# Side-chain changes in a nanobody against a DUF4177 domain

The binder covers a mixed surface on a DUF4177 domain-containing protein from an Anaerolineae bacterium: an acidic helix, neighbouring strands bearing basic side chains, and part of a loop. All structures and binding outcomes here are computational estimates, and none has been measured.

Target sequence: MMKAHFHVPYSPEQPTVEHVESPIIYQREPLIWRYKLLTRDLDKHDTPPSEAELNELGAEGWEIAGIVAHGSRVYVYLKRVVS

Starting nanobody: QVQLVESGGGLVQAGGSLRLSCAASRRISDSWVMAWFRQAPGKEREFVAKIRWGDGGTTYGDSVKGRFTISRDKGKNTVYLQMDSLKPEDTAVYYCAAALGYTDDNSENVFDYWGQGTQVTVSS

Predicted starting complex, target first:
Amino acid sequence: MMKAHFHVPYSPEQPTVEHVESPIIYQREPLIWRYKLLTRDLDKHDTPPSEAELNELGAEGWEIAGIVAHGSRVYVYLKRVVS
Amino acid sequence: QVQLVESGGGLVQAGGSLRLSCAASRRISDSWVMAWFRQAPGKEREFVAKIRWGDGGTTYGDSVKGRFTISRDKGKNTVYLQMDSLKPEDTAVYYCAAALGYTDDNSENVFDYWGQGTQVTVSS
Repeated sequence: MMKAHFHVPYSPEQPTVEHVESPIIYQREPLIWRYKLLTRDLDKHDTPPSEAELNELGAEGWEIAGIVAHGSRVYVYLKRVVS
Repeated sequence: QVQLVESGGGLVQAGGSLRLSCAASRRISDSWVMAWFRQAPGKEREFVAKIRWGDGGTTYGDSVKGRFTISRDKGKNTVYLQMDSLKPEDTAVYYCAAALGYTDDNSENVFDYWGQGTQVTVSS
């Protein structure tokens, strides 16, 4: 009974509802990725990319996506948003 | 951002020589690779040569090996293509290209920066 004197259990986990404006979710196009592969051959005294090389790549928007080593070769995959 | 400007193209008779230059708008670090490509009318862009800026290591396309030489002057941020024993089939627009970071692949999609091209015409 809504108007009855019955006890309505208090739920301590129910917060006071404030009016919160919902964020506007903009529909946007999917990100388009460009990939770059770096290769190194450790048997030829090559080295993985240095911090300096990585910072140069980062300054141009490249982010490491993954690193794979197979035998003496190192493969560094980077990605960058193009649109 | 790197801007590339080619020069040195022109008309030459078969058997002759030309030297192309490509100047970069800023200093090129040892991490870069610079390359030459060419495109004849109606053809796909073809890899010609590349040079790894740091150690000067070079790679050539099969059709130009032994006739063309890529070189660099680090102080001038300039890459060169010396073209000797020119043939009519070398007629093309020659493009300078650059990529940050070395990879074995010579496909044009490896290179992020491109010049406007310079015409080389070899008459028979």

Numbering is sequential along each chain, without an antibody scheme. The binder's CDR1 faces the target helix carrying E53, E56, L57 and E60, CDR2 reaches target loop residue D46, and CDR3 contacts both the helix and the strand spanning R34 to R40. Each mutant is built on and compared with the baseline, the best design so far.

## 1. Positions 100 and 101

The predicted outcome of L to I at position 100 with G to S at position 101, both in CDR3, is a large loss of binding. Binder L100 lies against target E56, L57 and E60 and hydrogen-bonds through its backbone to K36; isoleucine keeps only the L57 and E60 contacts. Serine adds packing on target L38 and L57 and hydrogen bonds to R40 and E53, but binder Y102 and D104 lose their backbone bonds to target T39, suggesting a displaced loop.

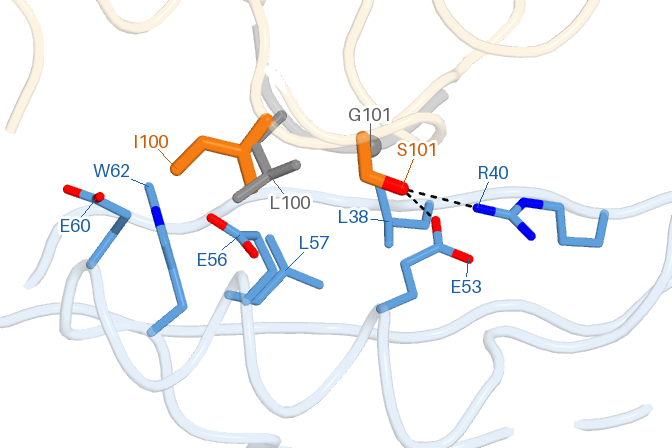
L to I at position 100 and G to S at position 101 near target L38, E53, L57 and E60, with old side chains gray, new ones orange and target residues blue. These views use one predicted model apiece and draw its polar contacts as dashes; some don't hold up in repeat predictions, and the text doesn't count them.

## 2. Position 100

Benchmarked against the baseline, L to F at position 100 ranks far lower for predicted binding. No reliable complex emerges. The rigid ring may not fit where leucine meets target E56, L57 and E60.

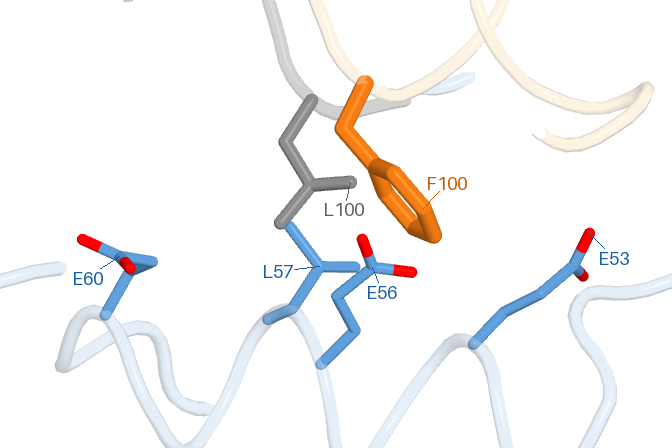
L to F at position 100, with target E53, E56, L57 and E60.

## 3. Positions 52 and 104

According to the model, R to Y at position 52 with D to N at position 104 likely diminishes binding greatly. The binder's placement becomes uncertain. Binder R52 (CDR2) sits near the like-charged target R40 but forms a salt bridge with D46, while binder D104 (CDR3) forms one with target R73. Neutral replacements can make neither bridge, though their separate costs are unknown.

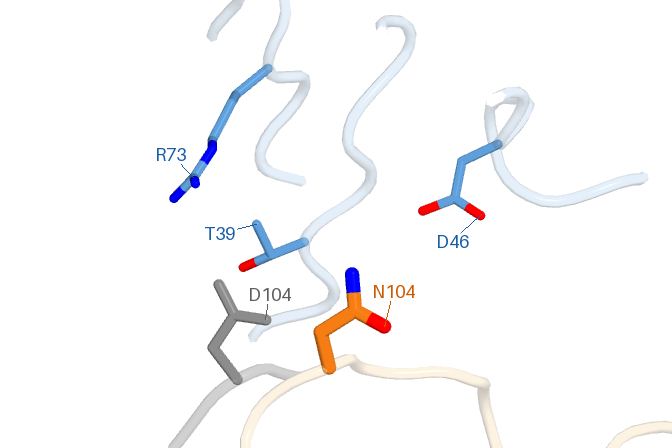
D to N at position 104, with target T39, D46 and R73.

## 4. Positions 31 and 113

S to K at position 31 with Y to H at position 113 is predicted to reduce affinity. In CDR1, lysine retains serine's packing on target E53 but not its hydrogen bond to E56. In CDR3, histidine preserves tyrosine's bond to target E60. Binder L100 also loses contact with target E60, and binder D104 its bond to target T39. Added positive charge near the acidic helix apparently does not compensate.

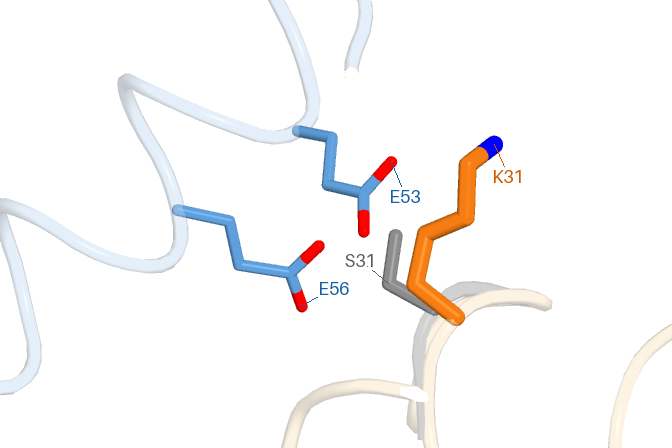
S to K at position 31, with target E53 and E56.

## 5. Position 101

G to P at position 101 makes for a much worse binder in the prediction, with no dependable binding geometry. Glycine only grazes target L38 and E53. Proline adds bulk and restricts the backbone, either of which could disturb CDR3.

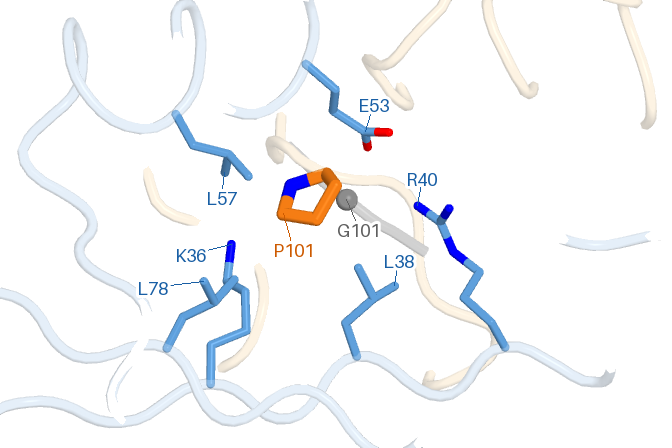
G to P at position 101, with target K36, L38, E53 and L57.

## 6. Position 110

With V to L at position 110, computed affinity falls sharply. This CDR3 valine brushes target K36, and leucine brushes both R34 and K36. Further away, binder Y102 and D104 lose their backbone bonds to target T39, so position 110 may help shape the loop.

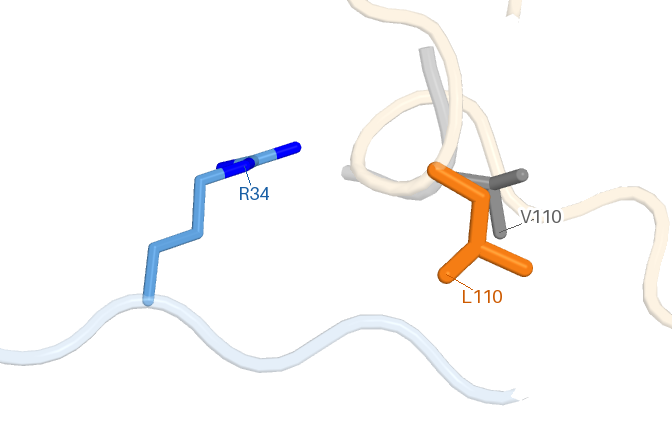
V to L at position 110, with target R34.

## 7. Positions 100 and 101

The modelled outcome of L to G at position 100 with G to F at position 101 is a large loss. The complex cannot be placed reliably. The pair removes the side chain resting on the target helix and puts a ring where space may be scarce.

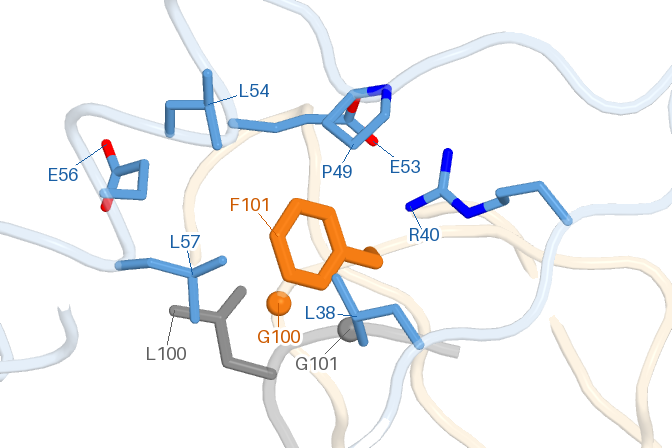
L to G at position 100 and G to F at position 101, with target L38, E53, E56 and L57.

## 8. Position 100

Against the baseline, L to P at position 100 ranks far lower for predicted binding and gives no trustworthy complex. Proline lacks both leucine's reach toward target L57 and a backbone NH, which could compromise the packing and the bond to target K36.

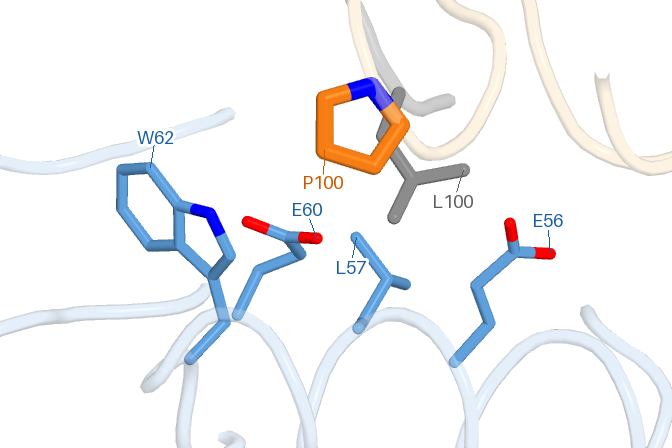
L to P at position 100, with target E56, L57, E60 and W62.

## 9. Positions 100 and 113

The model suggests that L to F at position 100 with Y to F at position 113 greatly diminishes binding. Docking is uncertain, as with the position 100 change alone. The cost of removing the tyrosine hydroxyl, which bonds to target E60, therefore cannot be judged.

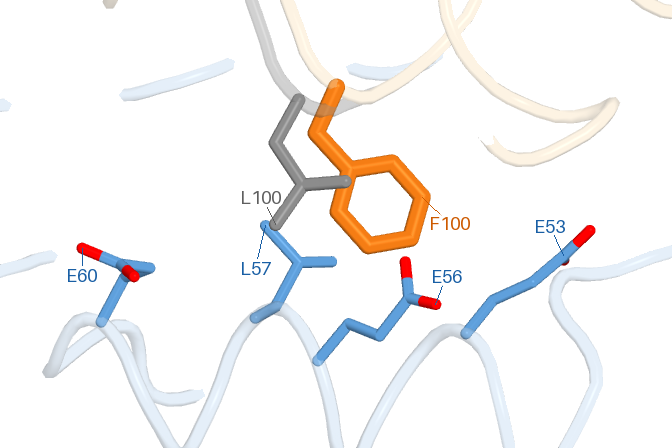
L to F at position 100, with target E53, E56, L57 and E60.

## 10. Positions 102 and 110

Y to M at position 102 with V to E at position 110 is predicted to reduce affinity greatly, leaving the binding mode unresolved. Binder Y102 makes backbone hydrogen bonds with target T39 and R40, which methionine could in principle keep, and glutamate might suit the nearby target K36. The contacts do not explain the loss.

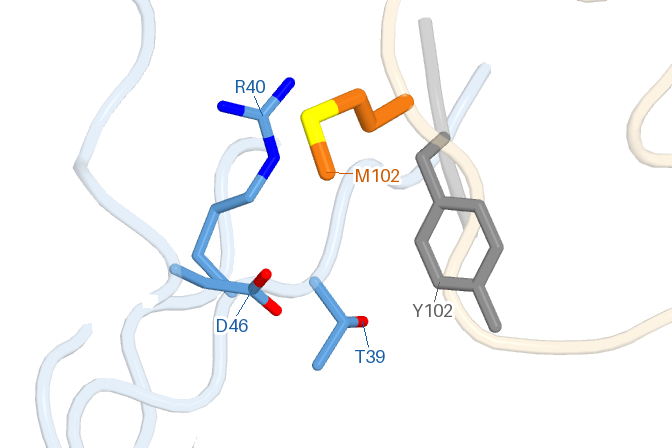
Y to M at position 102, with target T39, R40 and D46.

## 11. Positions 100 and 104

L to K at position 100 with D to S at position 104 makes for a far weaker predicted binder, without a credible docked arrangement. Lysine brings charge to a hydrophobic contact with target L57, and serine cannot form the salt bridge with target R73. Either could contribute.

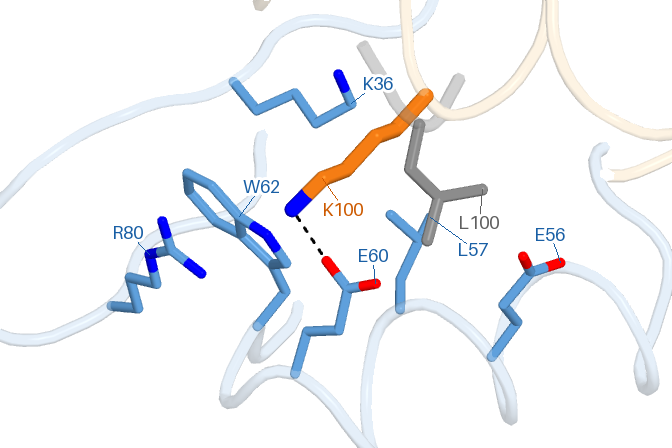
L to K at position 100, with target K36, E56, L57 and E60.

## 12. Position 101

With G to Y at position 101, modelled affinity falls steeply and no convincing complex forms. Together with the other replacements here, this suggests that the space by target L38 and E53, or the loop's conformation, calls for glycine.

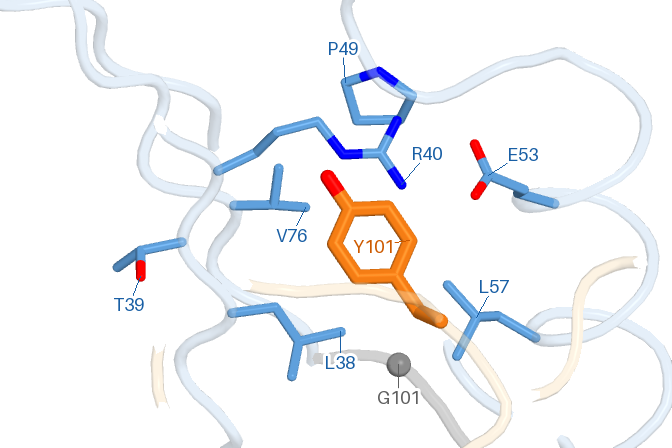
G to Y at position 101, with target L38, R40, E53 and L57.

## 13. Positions 99 and 113

The predicted outcome of A to I at position 99 with Y to H at position 113 is essentially unchanged binding. In CDR3, isoleucine lightly touches target K36, whereas alanine has no stable contact. Histidine this time loses the bond to target E60. The effects may be small or may cancel, and the baseline stays.

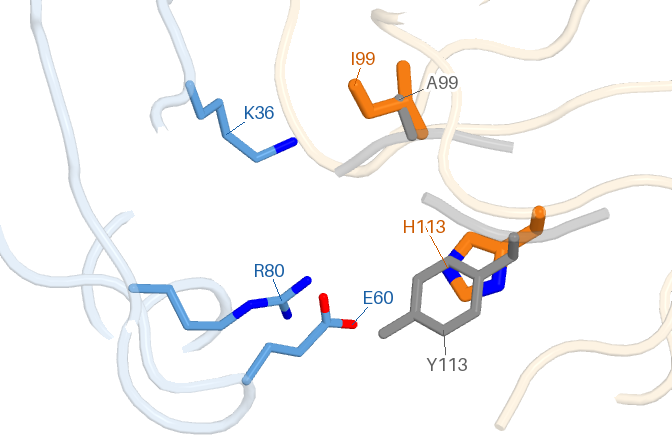
A to I at position 99 and Y to H at position 113, with target K36, E60 and R80.

## 14. Position 103

Benchmarked against the baseline, T to N at position 103 ranks higher for predicted binding. In the middle of CDR3, asparagine keeps threonine's hydrogen bond to the backbone of target L37 and also packs against that residue. Its longer polar side chain may fit the strand better. This mutant becomes the baseline.

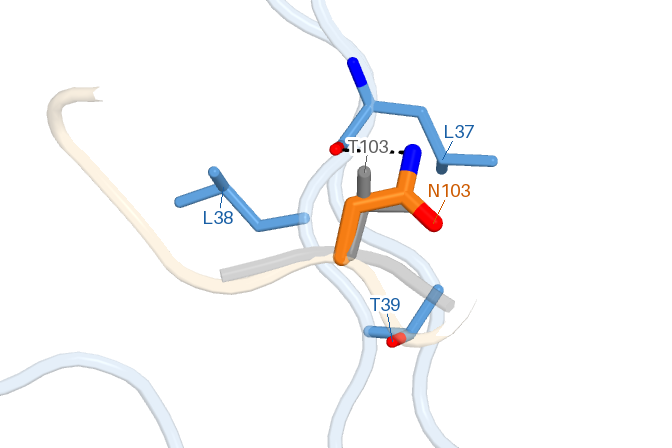
T to N at position 103, with target L37, L38 and T39.

## 15. Position 29

By the model's estimate, S to G at position 29 likely weakens binding severely. Glycine cannot make this CDR1 serine's hydrogen bond to target E56. Binder S31 gains a backbone bond to target E56, and binder Y102 gains bonds to target R40 and E53. However, the binder R52 bridge to target D46, the Y102 bond to target T39 and the N103 packing all disappear, suggesting that the serine helps seat the whole binder.

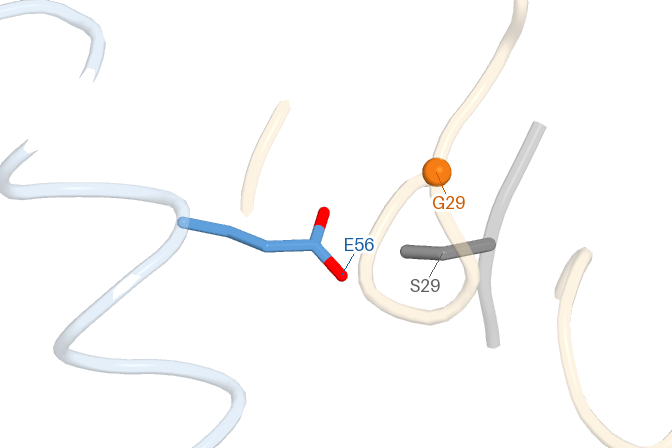
S to G at position 29, with target E56.

## 16. Positions 54 and 99

G to S at position 54 with A to L at position 99 is predicted to enhance affinity. Position 54, in CDR2, has no lasting target contact before or after, and leucine only skims target K36. Binder W32 gains a hydrogen bond to target E56, while binder N103 loses its packing on target L37. The benefit may be indirect and cannot be assigned to either change. Both join N103 in the baseline.

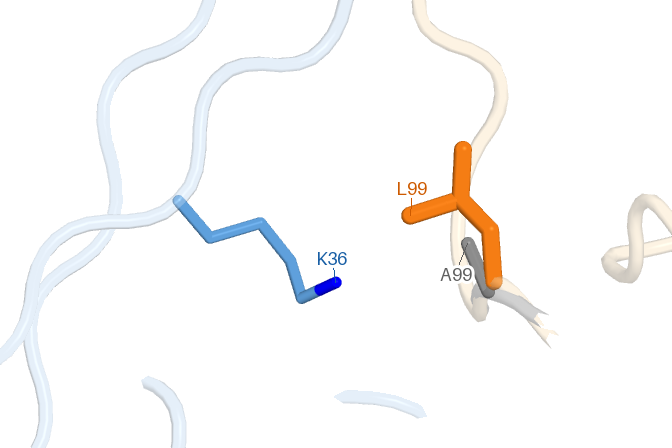
A to L at position 99, with target K36.

## 17. Position 102

Y to H at position 102 makes for a worse binder in the prediction. Histidine keeps the backbone pairing with target T39 but loses the backbone bond to R40. Tyrosine's larger ring may help hold the main chain in position.

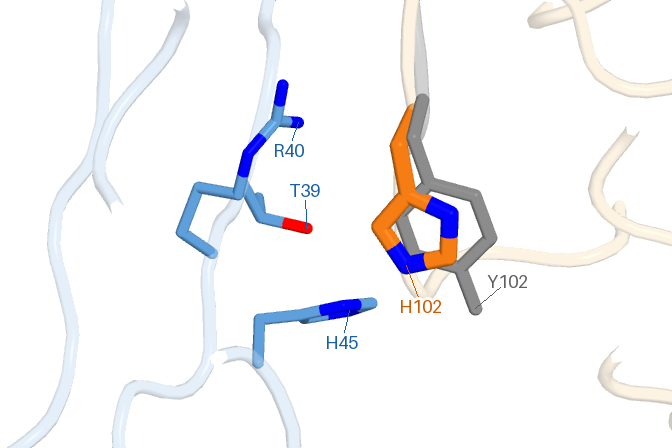
Y to H at position 102, with target T39, R40 and H45.

## Final design and target preferences

The best design is mutant 16, which carries S54, L99 and N103. It is predicted to bind better than the starting nanobody, with a confidently modelled interface.

Final sequence: QVQLVESGGGLVQAGGSLRLSCAASRRISDSWVMAWFRQAPGKEREFVAKIRWSDGGTTYGDSVKGRFTISRDKGKNTVYLQMDSLKPEDTAVYYCAALLGYNDDNSENVFDYWGQGTQVTVSS

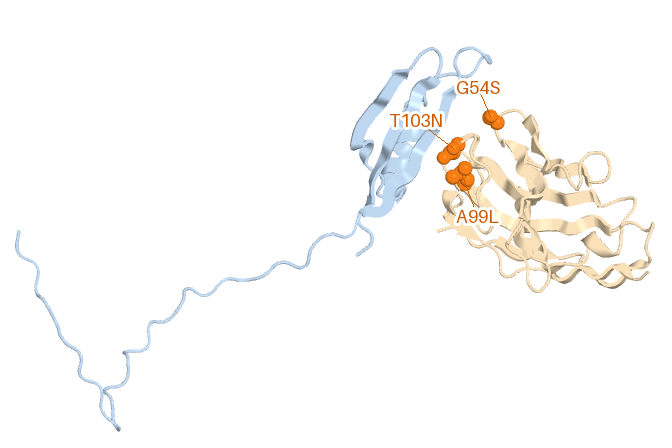
The final complex, with the target pale blue, the binder pale orange and side chains that differ from the start as orange spheres.

The predictions favor a CDR3 whose backbone follows the target strand from K36 to R40. In the binder, this means leucine at 100 against target L57, glycine at 101, tyrosine at 102, asparagine at 103 beside target L37, and valine at 110. The accompanying S54 and L99 are supported only as a pair.

Around this core, the favored design offers the acidic helix hydrogen-bond donors: binder S29, S31 and W32 to target E56, and binder Y113, which seems less critical, to E60. It also matches charges, pairing binder R26 with target E56 and E60, binder R52 with target D46, binder D104 with target R73, and binder D112 with target K36, although no mutant tests these bridges singly.

The predictions argue against rings or proline at binder positions 100 and 101, removing the serine side chain at 29, and any change that loosens the backbone bonds to target T39, even if it adds contacts elsewhere.